# Substitutions in a nanobody against an ArsR-type protein

An aspartate on one of the target's helices faces the nanobody's second binding loop, CDR2, offering a negative charge and oxygens that accept hydrogen bonds. Nearby strands present valines and an arginine. The target is an HTH arsR-type domain-containing protein from Gammaproteobacteria, and the binder has 122 residues.

Target sequence: MDSIESAKVLKELGHPERLRVFQELSDVGLEGITVGELRDRLKLNGSTLSNYLSNLVAVNLVVQVREGKSIRCTANYDTFDAAFDYIRRNCGKCPATY

Starting nanobody: QVQLVESGGGSAQPGGSLRLSCAVSGSTDNIIYLGWFRQAPGKQRELVARIYKRSGRANYADSVKGRFTISRDNGWNTVYLQSNSLKPEDSAVYYCNVIKYIPDPGLGENYWGQGTQVTVSS

The predicted pose of the binder on its target:
């Protein structure tokens, strides 16, 4: 992951409601949840949630999988870890324990 | 198109081990995840372990952490589940799973094997 990709990931997580969406997906576990169930849990309207999910999918923080007529969303922890690992590895003056 | 064939299921005693294998054939391009699910009678299918093709990192269900290890060969032709310290509650049909990105319409798609039975005596 390069600096441009890492910055895009951090940008999308830097929005309070998108962060809330990502955290809810992380909390439901590795199998994720359908878009309809996620909307109900977050009490968001469909267009608002769709916009947030679209932004997260575009940076690979969320993976959407078709299941019949439903779409299942999972948090992509690999992208999340890679973005933060990039920042840590490129911090030449950072203390090792912080 | 990808095809998945599981093997290595069978019977074990509590505390025993089994090694499950999944032969992956067809195109492996655009695979996002490979993994194992299981389904006991009368229960919903649950994710056991998942490996990310890009990084090789793995995630595990809490119920199997420290006991099960997912791995693969260098070519991603075979995915393994080393199942140690087996318990009766691990008894289930185990399914190999792949999620492959399909550019049109830009979604992931599940592929499933036929399943292999694991039975741990109580």

All structures and binding outcomes here come from computational prediction, not measurement. Numbering runs sequentially along each chain and follows no antibody scheme. Every substitution is in the binder, and each mutant is compared with its parent sequence, the best design so far.

## R57I

In CDR2, R57 forms salt bridges with target D81 and D85. Against the parent sequence, R57I is predicted to make a poorer binder, and it is dropped. No reliable pose emerges, but losing a positive charge beside these aspartates is a plausible cause.

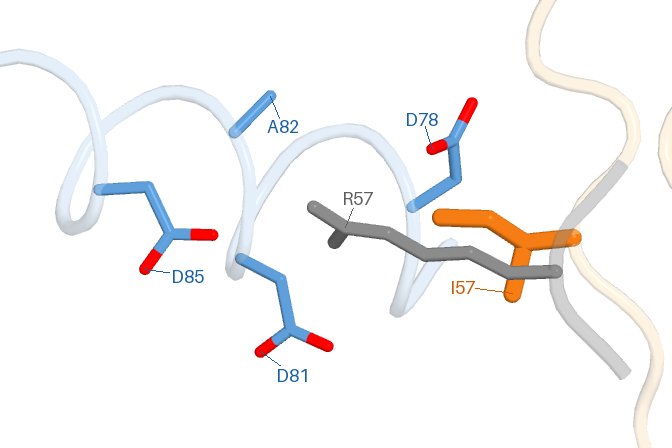
R57I, with the old side chain gray, the new one orange, and target D78, D81, A82 and D85 blue. Each close-up shows one of several predicted models, with close polar atoms joined by dashes; only those that persist from model to model count as bonds in the text.

## Y52F and E109D

Y52 in CDR2 rests against target D78, while E109 in CDR3 grazes target V65. Predicted affinity declines, so the parent sequence stays. The mutant's placement is uncertain, and we cannot separate the missing hydroxyl from the shortened acid.

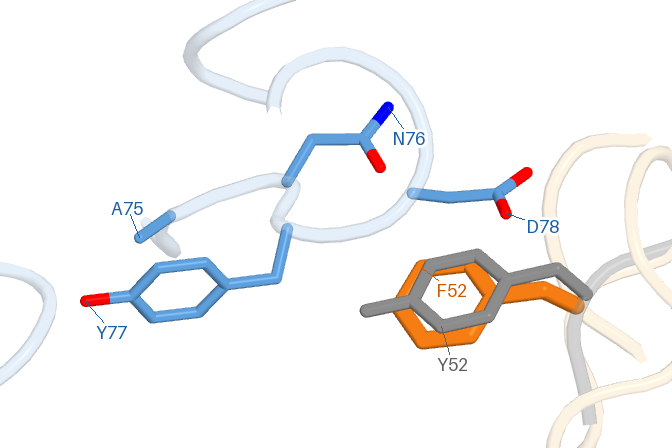
Y52F with target A75, N76, Y77 and D78.

## Y33I and S55G

Y33 in CDR1 lies against target V63 and hydrogen-bonds to T74; S55 in CDR2 hydrogen-bonds to target D78. We expect this pair to weaken binding greatly, and it is discarded. There is no dependable pose to inspect, though both substitutions remove a hydroxyl and either could be responsible.

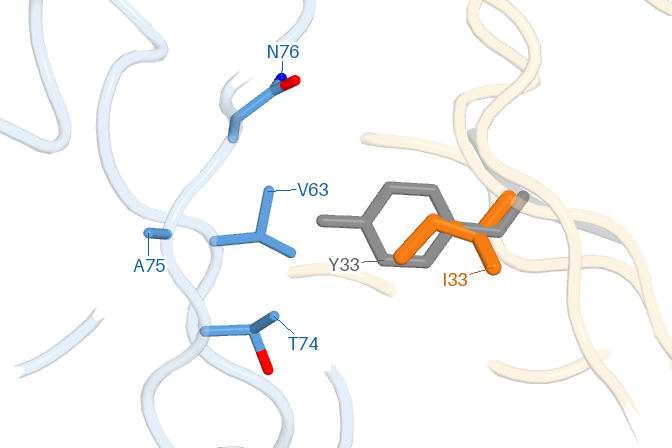
Y33I with target V63, T74, A75 and N76.

## R50S and L107T

R50 in CDR2 touches target L30 and hydrogen-bonds to its backbone. L107 in CDR3 leans on target Q64 and R66. Modelled binding is greatly diminished, and neither substitution is kept. The complex is poorly defined; perhaps the shorter side chains cannot reach their partners.

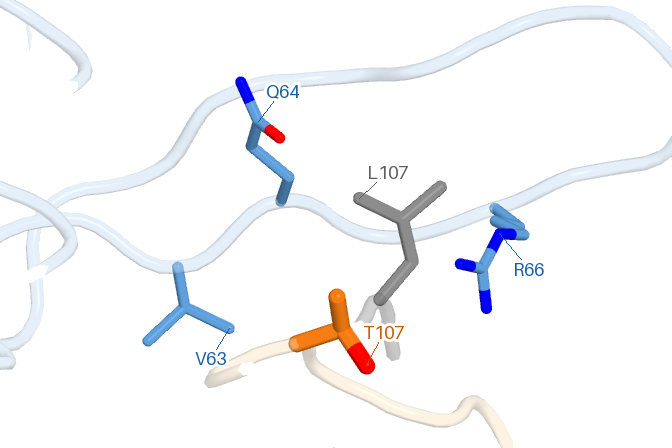
L107T with target V63, Q64 and R66.

## N59D

N59 in CDR2 sits against target L30. N59D is predicted to make a better binder and joins the parent sequence. D59 keeps that contact, and binder R57 now also meets target D78. The new carboxylate may help position the arginine, an indirect benefit.

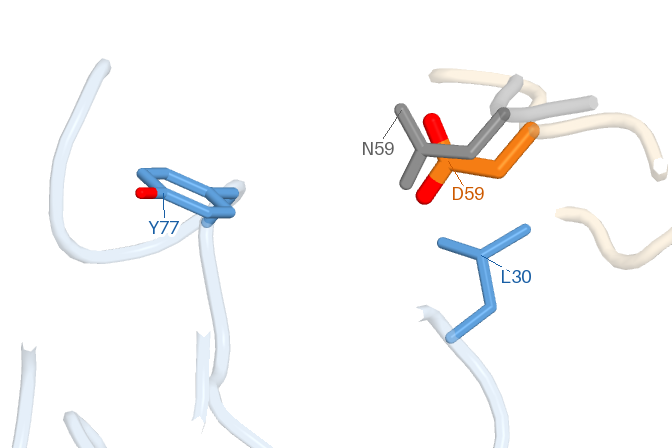
N59D with target L30 and Y77.

## Y52F

This time the only change is to remove the hydroxyl of Y52, which contacts target D78. Computed affinity falls steeply, so tyrosine stays. The hydroxyl appears important, although without a trustworthy mutant pose the contacts do not say why.

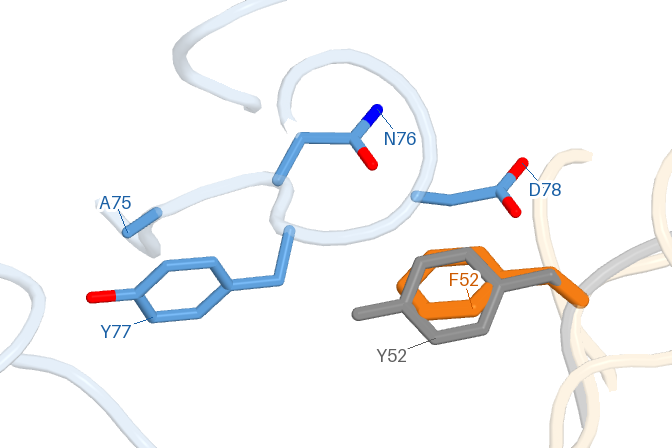
Y52F laid onto the earlier design's pose, with target A75, N76, Y77 and D78.

## L107M

In the current parent sequence, L107 nestles against target Q64, R66 and I71. We expect L107M to leave binding about unchanged, and leucine is retained. Methionine reaches the same residues, although binder G108 loses its backbone hydrogen bond to target R66. A flexible hydrophobic chain of similar size seems acceptable.

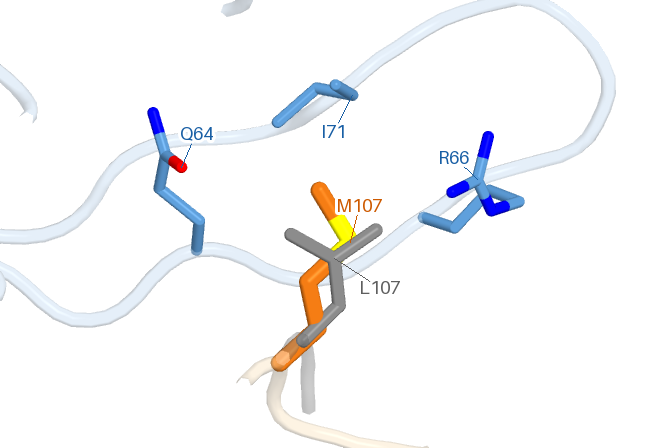
L107M with target Q64, R66 and I71.

## Y33N

Here a small amide replaces the tyrosine that contacts target V63 and T74. Predicted binding is diminished, and the mutant is set aside. N33 finds no lasting partner, probably because it is too short. Binder L107 also loses target I71, and binder G108 its bond to target R66.

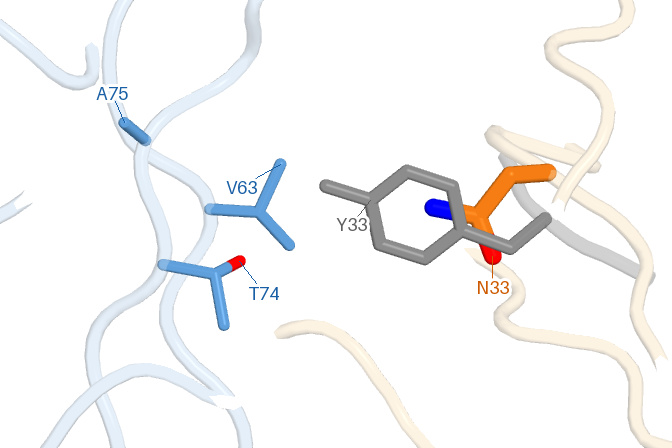
Y33N with target V63, T74 and A75.

## R50N and N110W

R50 hydrogen-bonds to the backbone of target L30, while N110 in CDR3 brushes target V65, R66 and E67. The pair is predicted to make a much poorer binder and is dropped. With the pose unresolved, lost reach at 50 and added bulk at 110 both remain possible causes.

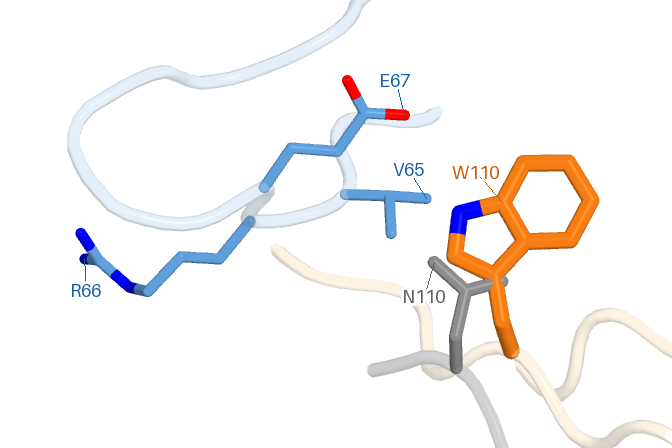
N110W with target V65, R66 and E67.

## P105I

P105 in CDR3 has no persistent contact with the target. Computed affinity improves with P105I, which is carried forward. Isoleucine settles against target R66, whose long side chain offers nonpolar surface as well as charge. That contact probably helps, and removing proline may also let the loop adjust.

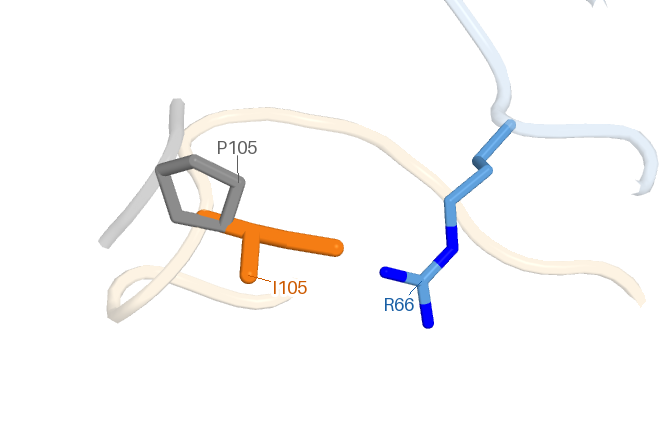
P105I with target R66.

## Y52D and D59L

Binder Y52 and D59 touch target D78 and L30, respectively. We expect these substitutions to weaken binding severely, and neither is kept. L59 contacts target L30 and Y77, while D52 puts a negative charge against target D78. Repulsion and loss of the ring are likely costs, though the leucine may contribute.

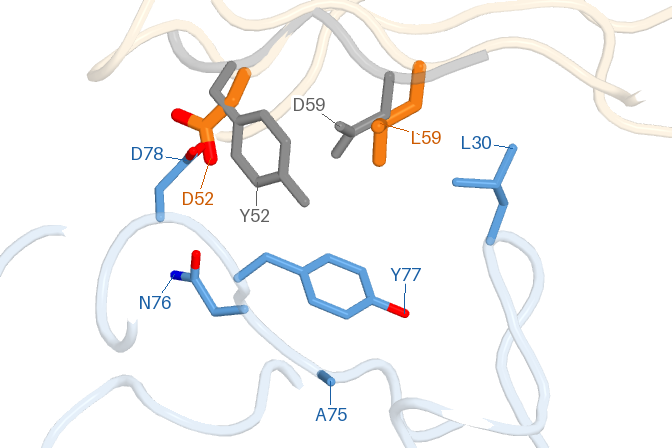
Y52D and D59L with target L30, A75, N76, Y77 and D78.

## I99L and L107I

In CDR3, I99 rests on target V65, and L107 on target Q64, R66 and I71. Modelled binding is sharply diminished, so the parent sequence stands.

The nanobody shifts: L99 only skims target V63 and V65, and I107 moves to V65. Binder Y33 loses its hydrogen bond to target T74, and target R66 loses both its backbone bond with binder G108 and a salt bridge with binder E109. Since leucine and isoleucine are isomers, branching seems to matter at one or both positions.

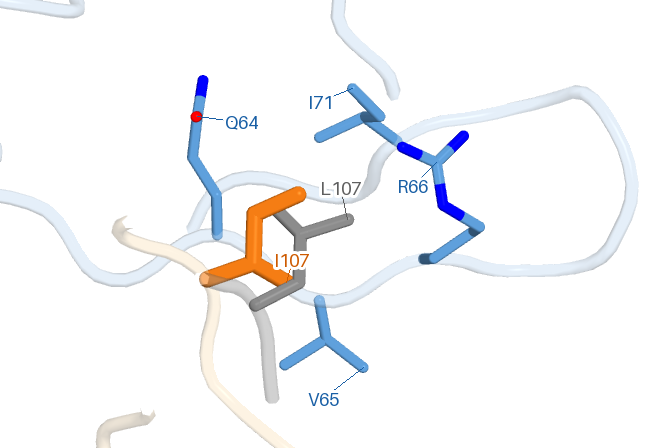
L107I with target Q64, V65, R66 and I71.

## D59I

D59 lies beside the hydrophobic target L30. D59I is predicted to make a poorer binder, so aspartate stays. I59 still touches L30, and binder R54 and R57 gain salt bridges to target E5 and D85, respectively, while binder Y33 loses its bond to target T74. These mixed changes do not clearly explain the decline.

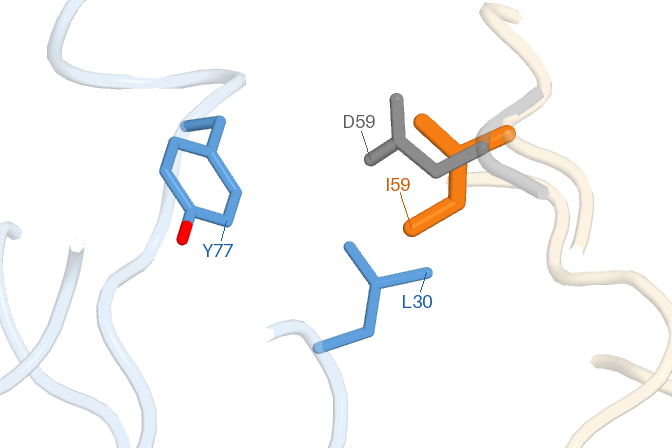
D59I with target L30 and Y77.

## S55Q and I102N

S55 hydrogen-bonds to target D78, whereas I102 in CDR3 has no regular partner. Predicted affinity improves, and both substitutions enter the parent sequence.

Q55 lies against target D78 and A82, and both Q55 and binder G56 make backbone hydrogen bonds to D78. Binder Y52 gains target N76, binder R54 switches its salt bridge from target D78 to E5, and binder Y33 loses its bond to target T74. N102 stays unengaged, so a closer CDR2 fit is the likelier explanation, but neither substitution is tested alone.

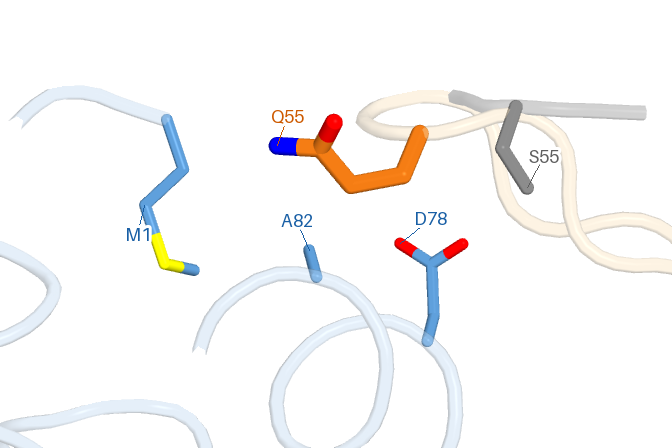
S55Q with target M1, D78 and A82.

## R54S

R54 in CDR2 now pairs with target E5. We expect R54S to weaken binding, and arginine is retained. Serine hydrogen-bonds to target D78 instead, which apparently does not repay the lost salt bridge.

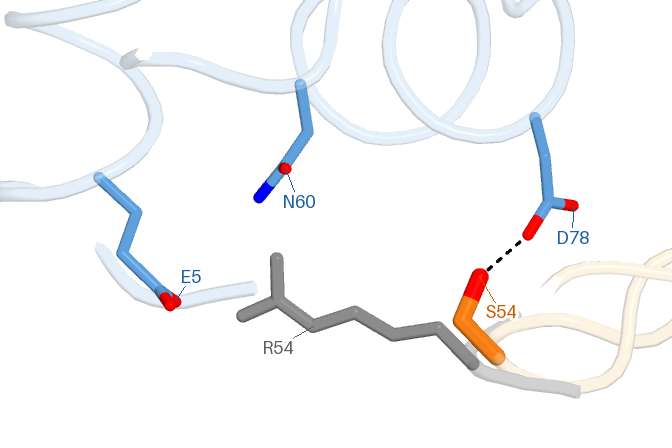
R54S with target E5, N60 and D78.

## Y52R and N110Q

Y52 contacts target N76 and D78, and N110 lightly touches target V65, R66 and E67. Computed binding is greatly diminished, and the pair is discarded.

R52 hydrogen-bonds to N76 and forms a salt bridge with D78, while Q110 meets V65. However, binder R54 loses target E5, and binder Q55 loses target A82 and its backbone bond to D78. The new charge pair may disturb its neighbours, although Q110 could share responsibility.

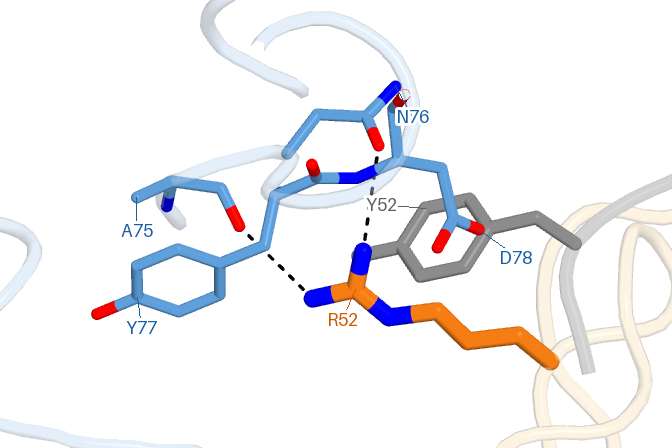
Y52R with target A75, N76, Y77 and D78.

## The resulting design

The best design carries S55Q, N59D, I102N and P105I. It is predicted to bind far better than the start, with a confidently modelled interface.

Final sequence: QVQLVESGGGSAQPGGSLRLSCAVSGSTDNIIYLGWFRQAPGKQRELVARIYKRQGRADYADSVKGRFTISRDNGWNTVYLQSNSLKPEDSAVYYCNVIKYNPDIGLGENYWGQGTQVTVSS

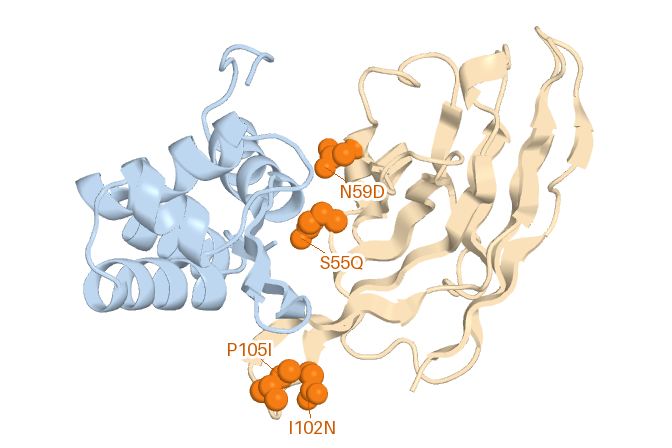
The whole final complex, with the target pale blue, the binder pale orange, and side chains that differ from the start as orange spheres.

## What this target wants

Around target D78, the predictions favor a closely fitted CDR2: tyrosine at 52, backbone hydrogen bonds from Q55 and G56, and arginines at 54 and 57 reaching target E5 and D81. Beside target L30 they favor aspartate at 59. They also support keeping binder R50, though it is only replaced in double mutants.

Along the target's strands, they favor hydrophobic CDR3 side chains: I99 on target V65, I105 on target R66, and leucine or methionine at 107. Binder G108 adds backbone hydrogen bonds, and E109 a salt bridge to target R66. Binder I32 on target V63 and framework L47 on target L30 and E31 complete the interface but are untested.

The predictions argue against replacing binder Y52, even with phenylalanine, against removing the arginines at 54 and 57, and against shrinking Y33, although its hydrogen bond appears dispensable. Hydrophobic residues at 59 and the paired isomer swap at 99 and 107 also fare poorly. Judge any new contact together with those it displaces.